# Replacements in a minibinder against a bacterial MerR family regulator

The target was a bacterial MerR family transcriptional regulator.

Target sequence: MKEDLLAIGKMAKLNRISITTLRLYDEKGLLKPRYVDPDTGYRYYSIDQNARLDMIAYMKELGMSLSEIGQALQKEDITLIEELLARKNEQLHQQMRQLKARHDAVERAIQSIERYRKSPATGTLSLEYIDRRYAWGIPCPENFYSSGIRSYETSLQALRHTLAQQGLEQIHSYNIGTTIGREDFLAERFVPGQIFLFAGRDLPLRDGAPRIVDSGMYACIYLDNYDDEIPCARMLLDYCRRNNYRVSGDYICEVMTGFHVFDNDPRSMFLRLQVPVAFVK

Starting binder: MTILIRDDGGLVIEPAAAEWLREQLGEVEDVDELLAALKRRFPDVDTDDPKTIRAARAILDEWRRQQ

Modelled complex:
Amino acid sequence: MKEDLLAIGKMAKLNRISITTLRLYDEKGLLKPRYVDPDTGYRYYSIDQNARLDMIAYMKELGMSLSEIGQALQKEDITLIEELLARKNEQLHQQMRQLKARHDAVERAIQSIERYRKSPATGTLSLEYIDRRYAWGIPCPENFYSSGIRSYETSLQALRHTLAQQGLEQIHSYNIGTTIGREDFLAERFVPGQIFLFAGRDLPLRDGAPRIVDSGMYACIYLDNYDDEIPCARMLLDYCRRNNYRVSGDYICEVMTGFHVFDNDPRSMFLRLQVPVAFVK
Amino acid sequence: MTILIRDDGGLVIEPAAAEWLREQLGEVEDVDELLAALKRRFPDVDTDDPKTIRAARAILDEWRRQQ
Repeated sequence: MKEDLLAIGKMAKLNRISITTLRLYDEKGLLKPRYVDPDTGYRYYSIDQNARLDMIAYMKELGMSLSEIGQALQKEDITLIEELLARKNEQLHQQMRQLKARHDAVERAIQSIERYRKSPATGTLSLEYIDRRYAWGIPCPENFYSSGIRSYETSLQALRHTLAQQGLEQIHSYNIGTTIGREDFLAERFVPGQIFLFAGRDLPLRDGAPRIVDSGMYACIYLDNYDDEIPCARMLLDYCRRNNYRVSGDYICEVMTGFHVFDNDPRSMFLRLQVPVAFVK
Repeated sequence: MTILIRDDGGLVIEPAAAEWLREQLGEVEDVDELLAALKRRFPDVDTDDPKTIRAARAILDEWRRQQ
């Protein structure tokens, strides 16, 4: 009898768990000792109970609570175990998506600070090659060029609300942009088209596909005050005309972000005004 | 005149460098010649960076499309 049993200390050591853990499992009904000495109360286990400890350890590695483990083992129903594991798998998948989103948001914030530090001086006109981008947005509900910054804020909140309802987390770490259609820009008609955020292709929204903002050469000007957008957009257009750059798509005003967080002034924004161009032969 | 590369892969080209680039586009036969010209004129530009190669190829392809 006792020759086939392991004292609690030896059982704990063999399975690389604490004596306290084995006592907890006894108290919770997950694993009962095979024999308890009536004179001393000392617990003894059988080596074949290692299989149950292995199963408990496995379920703990999967992140299951002791209550969930107890339910799975007590019912001894493979269908119930399969259902519990399927639920845990979905919970883990959801946690992985959330963690990836936060990691990506930190990377975007780092890149935003780097872009601010390495940008040309405000007011500088330049050409930039910009890789393909994906834009997730809505038509602007109002003309904020005529109605002012409060109208812009209304449009921004409409965008954020729409995307949050579609499942976007970490909204505030994305760069915001607005468009003016090519023809309106060329005519100096300040009528906004879209308000959007730049994000990856795989943004997990319920509906729709992103608009592609093509890679290519962009004529750019940087500024640090929202009130300067219209004058700088005119400077940008004039720059394209003087240098014989063909405007090949929509004008984009991009908030390069991070900077206004420290200023608390909504007009103190770091902006890149940009329009796709091609060299004319 | 200068060309800067950002950590996000953007090339920033000053106006004088843009004119130089336009001249090179008329002279080179392929992207390798364009990259070689970039390296000679702007030694600080990493012409082995995949983003730089993509940019050079895209600029040359767009230039050729206009013929």

All structures and outcomes here were computed, and none was checked by experiment.

## R54L

This design was predicted to bind far more weakly than the starting binder, which served as the template. Arg54, in the binder's third helix, had formed a salt bridge with the target's Asp131. Leucine could not supply that charge, and the complex no longer had a reliable predicted arrangement, suggesting that the pair helped anchor the helix.

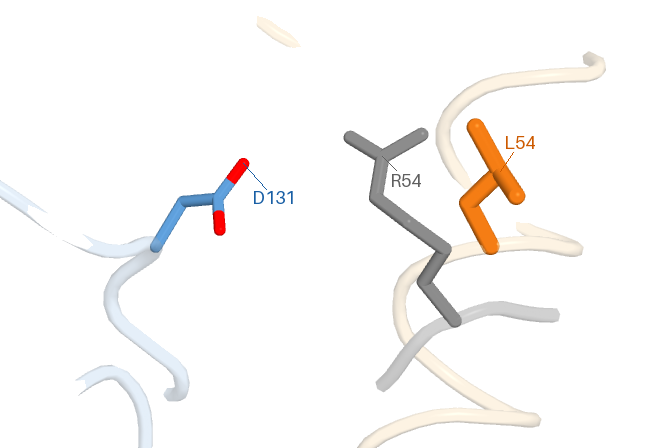
R54L beside the target's Asp131, with the old side chain gray, the new one orange and target residues blue. Throughout, dashed lines are the polar contacts of just the one model drawn; the text counts only contacts that most of the models share.

## I13K, P15I and A18W

Predicted affinity decreased sharply with these replacements. In the template, Ile13 of the second strand shared a backbone hydrogen bond with the target's Leu127 and lay against Leu127 and Met217. In the first helix, Pro15 and Ala18 touched the target's Tyr239 and Phe279, respectively. The new design could not be placed with confidence. Added charge or bulk may have disrupted this nonpolar patch, but no single replacement could be blamed.

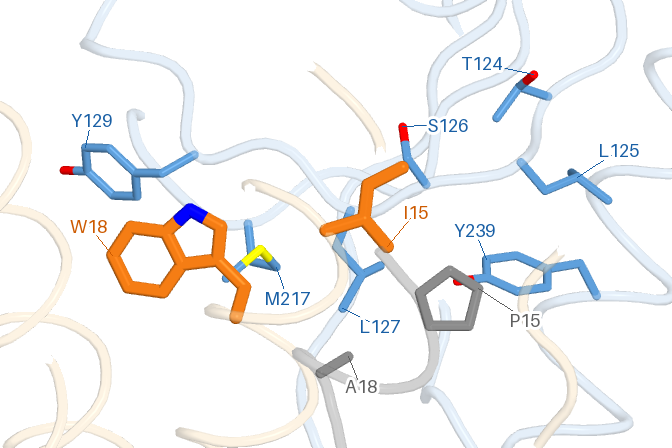
A18W and P15I, laid onto the template's pose, near the target's Leu125, Leu127, Met217 and Tyr239.

## D7G

D7G was predicted to weaken binding. Asp7, in the loop between the binder's strands, had formed a salt bridge with the target's Lys118, despite lying near the negative Glu114. Glycine only grazed the target's Gln111, and the binder's Glu62 lost its contacts with the target's Arg246 and Ala278. A more flexible loop with no side chain here may have let the binder shift.

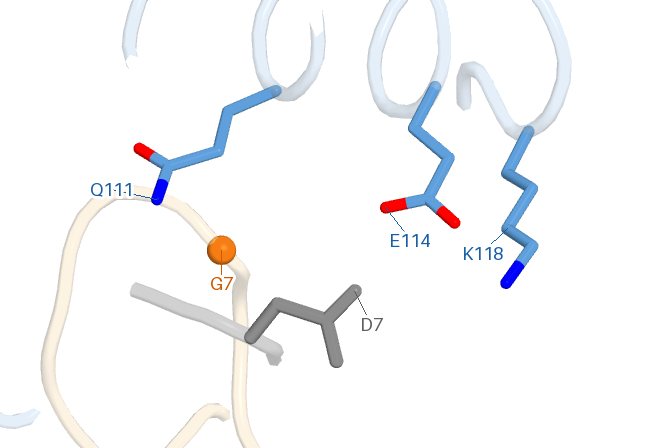
D7G with the target's Gln111, Glu114 and Lys118.

## R64Q

The R64Q design was predicted to bind better and became the template. Position 64, in the third helix, only brushed the target's Lys281 with either side chain. Removing a positive charge near that lysine may have helped, but the contacts did not explain the gain.

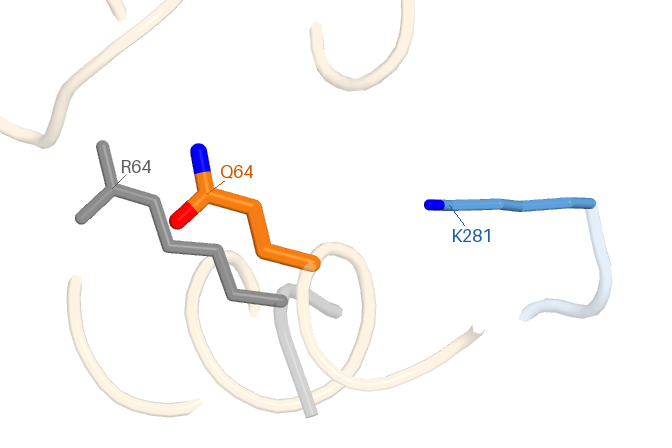
R64Q beside the target's Lys281.

## P15F, L21Q and E62M

Together, these replacements were predicted to weaken binding greatly. The binder's Pro15 and Leu21 had rested against the target's Tyr239 and Phe279, while its Glu62 paired with Arg246 and touched Ala278. No dependable binding arrangement emerged afterward. The design had enlarged one nonpolar residue, made another polar and removed a charge, and these effects could not be separated. The template was kept.

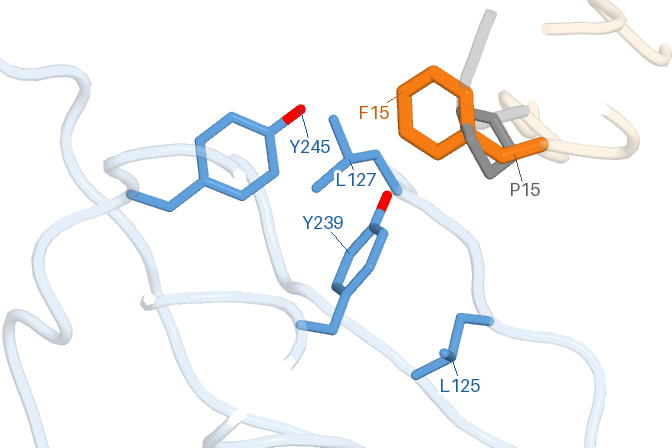
P15F with the target's Leu125, Leu127, Tyr239 and Tyr245.

## L11D

With L11D, the binder was predicted to bind far worse. Leu11, in the second strand, had shared a backbone hydrogen bond with the target's Tyr129, and the new design's position on the target was uncertain. Aspartate has the same backbone groups, but it is charged and poorly suited to strands, so it may have destabilized the structure presenting them.

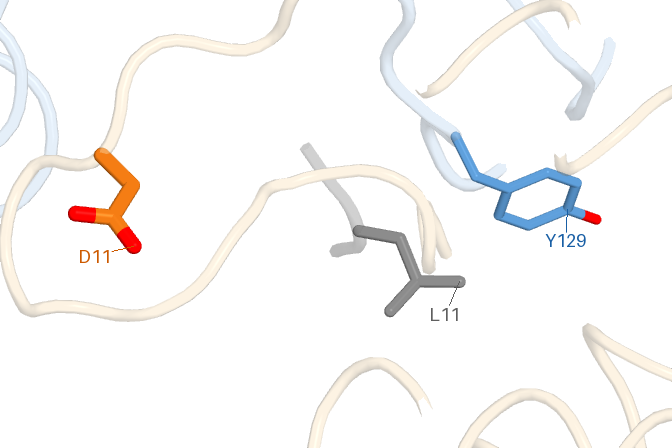
L11D, laid onto the template's pose, beside the target's Tyr129.

## W63Q

Predicted affinity decreased steeply for W63Q. Trp63, in the third helix, had lain against the target's Phe279 and Lys281, with its backbone hydrogen-bonded to the latter. Glutamine kept only a faint touch on Phe279, and the binder's Ala18 and Glu62 also lost target contacts. The broad aromatic ring probably seated this end of the binder in a way a smaller polar side chain could not.

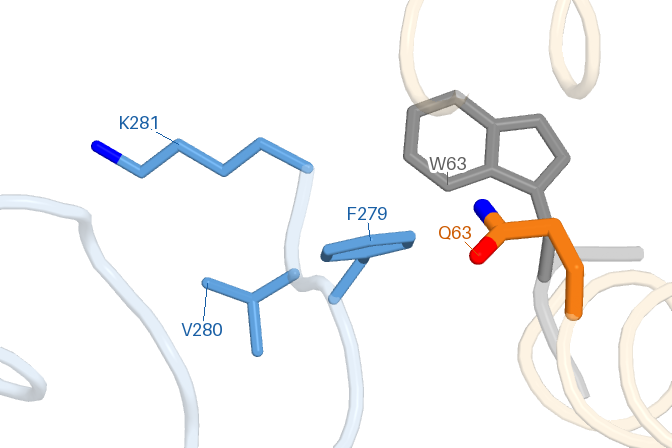
W63Q with the target's Phe279, Val280 and Lys281.

## Q66D

This design was predicted to bind much more weakly. Gln66, late in the third helix, had hydrogen-bonded to the backbone of the target's Phe279 and Lys281. Aspartate formed a salt bridge with the target's Arg246 instead. The binder's Gln67 gained contact with Lys281, but Ala18 left Phe279 and Trp63 lost its hydrogen bond. The new charge pair apparently could not replace an amide able to donate hydrogen bonds to the target's backbone.

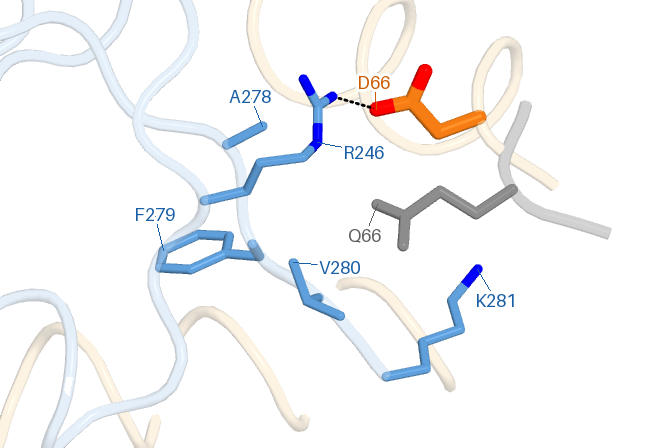
Q66D with the target's Arg246, Ala278, Phe279 and Lys281.

## L11M, I13F and R22E

This combination was predicted to bind more tightly and became the template, retaining R64Q. The binder's Met11 and Phe13 preserved the backbone pairing with the target's Tyr129 and Leu127, although Phe13 lacked isoleucine's contact with Met217. In the first helix, Glu22 hydrogen-bonded to the target's Tyr245, whereas arginine had reached the backbone of Asn243.

The binder's first strand gained contacts, through Leu4 with the target's Ser119 and through Ile5 and Arg6 with Lys118. Meanwhile, its Pro15 left Tyr239, and Ala18 and Leu21 left Phe279. The binder seemed to have settled differently, and no replacement could be credited alone.

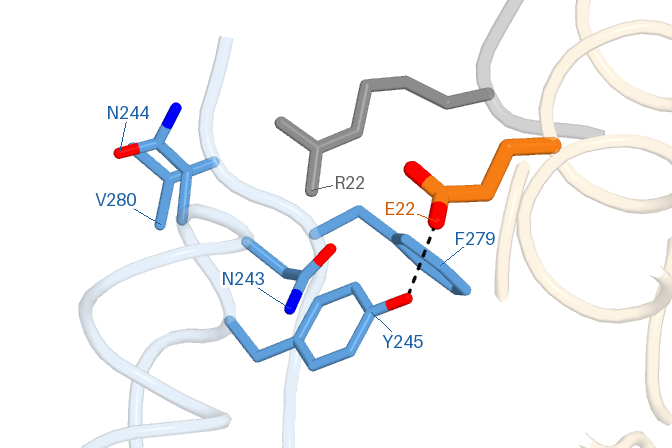
R22E with the target's Asn243, Tyr245 and Phe279.

## E62Q

Predicted affinity increased with E62Q, which was carried into the template. Glu62, in the third helix, had by then ceased to make any consistent target contact. Glutamine lay against the target's Met217 and hydrogen-bonded to the backbone of Met217 and Val277. Its neutral amide, which can both donate and accept, probably suited this site better than a carboxylate.

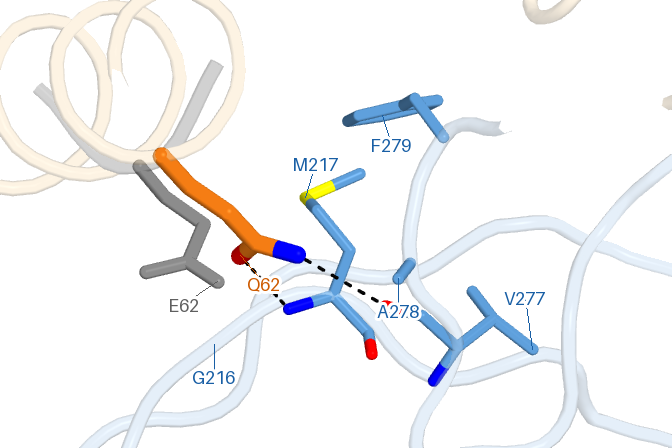
E62Q with the target's Gly216, Met217 and Val277.

## R6E

R6E was predicted to bind worse than the template. Arg6, in the first strand, had formed a salt bridge with the target's Glu128 and hydrogen bonds to Ser119, Tyr222 and the backbone of Arg115 and Lys118. Glutamate paired with Arg115 but lost this network and put a negative charge near Glu128. The binder's Leu4 and Val12 also lost contacts. Arginine's many partners apparently outweighed its proximity to the target's positive Arg272.

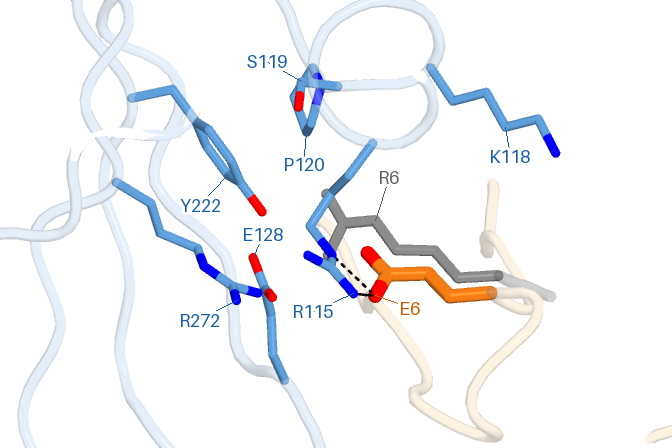
R6E with the target's Arg115, Lys118, Ser119, Glu128, Tyr222 and Arg272.

## D8A

Replacing Asp8 with alanine was predicted to weaken binding, so the template stayed. This binder loop residue had formed a salt bridge with the target's Arg115. Alanine touched the target's Gln111 and made a backbone hydrogen bond to Glu114, which apparently did not repay the lost charge pair.

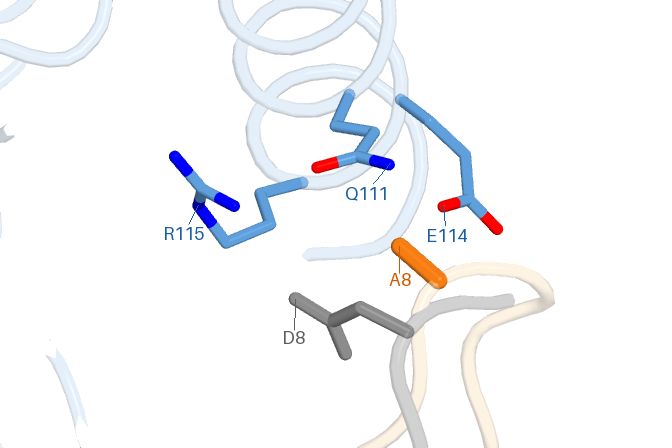
D8A with the target's Gln111, Glu114 and Arg115.

## A58I

Predicted affinity was essentially unchanged by A58I, which was not retained. Both side chains met the target's Tyr129 from the third helix. The binder's Arg54 gained contact with the target's Asp131 but approached the positive Arg132, while Gln62 traded Met217 and Val277 for the backbone of Ser215. The extra bulk seemed to rearrange contacts without net benefit.

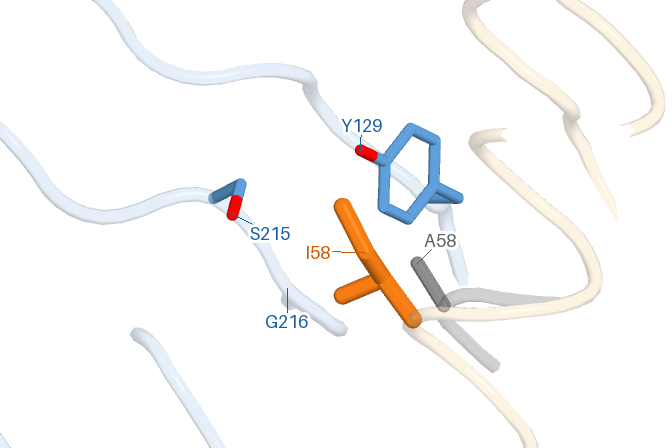
A58I with the target's Tyr129, Ser215 and Gly216.

## D7S

The D7S design was predicted to bind about as well as the template and was not adopted. Serine lost the salt bridge with the target's Lys118, but kept a backbone hydrogen bond to Glu114 and replaced the repulsion there with another hydrogen bond. The binder's Asp8 also gained contact with the target's Gln111. Taken with D7G on an earlier template, this suggested that a small polar side chain mattered more than its charge.

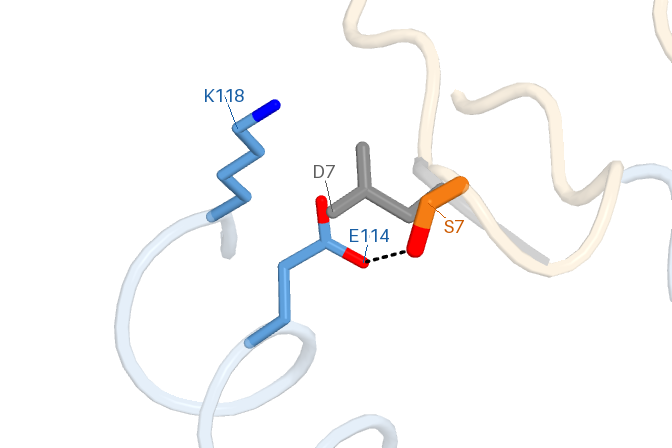
D7S with the target's Glu114 and Lys118.

## The resulting design

The best design carried L11M, I13F, R22E, E62Q and R64Q. It had a confidently modelled interface and was predicted to bind far better than the starting binder.

Final binder: MTILIRDDGGMVFEPAAAEWLEEQLGEVEDVDELLAALKRRFPDVDTDDPKTIRAARAILDQWQRQQ

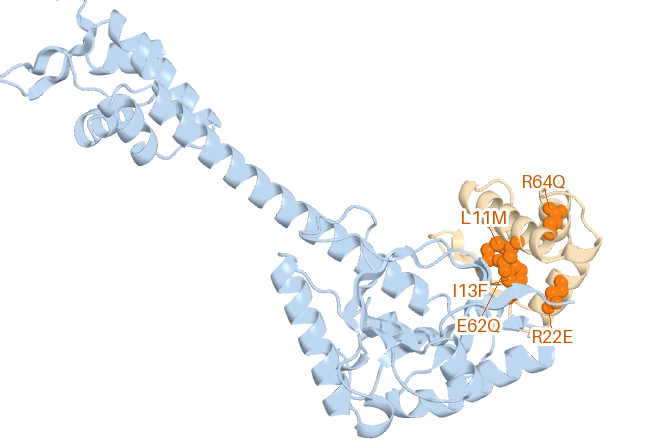
The final complex, with the target pale blue, the binder pale orange and side chains differing from the start as orange spheres.

## What the target favored

The predictions favored a binder strand pairing with the target's Leu127 and Tyr129, with nonpolar residues at 11 and 13. Met11 and Phe13 helped as a set with Glu22, whose partner was the target's Tyr245. Three binder charges were preferred: Arg6 facing Glu128, Asp8 facing Arg115 and Arg54 facing Asp131. Position 7 accepted aspartate or serine, and position 58 alanine or isoleucine.

In the third helix, the predictions favored aromatic Trp63 against the target's Phe279, glutamines at 62 and 66 to hydrogen-bond with its backbone, and, for less clear reasons, glutamine at 64. They disfavored glycine at 7, aspartate at 11, a smaller polar residue at 63, and trading the hydrogen bonds at 6 or 66 for a new salt bridge.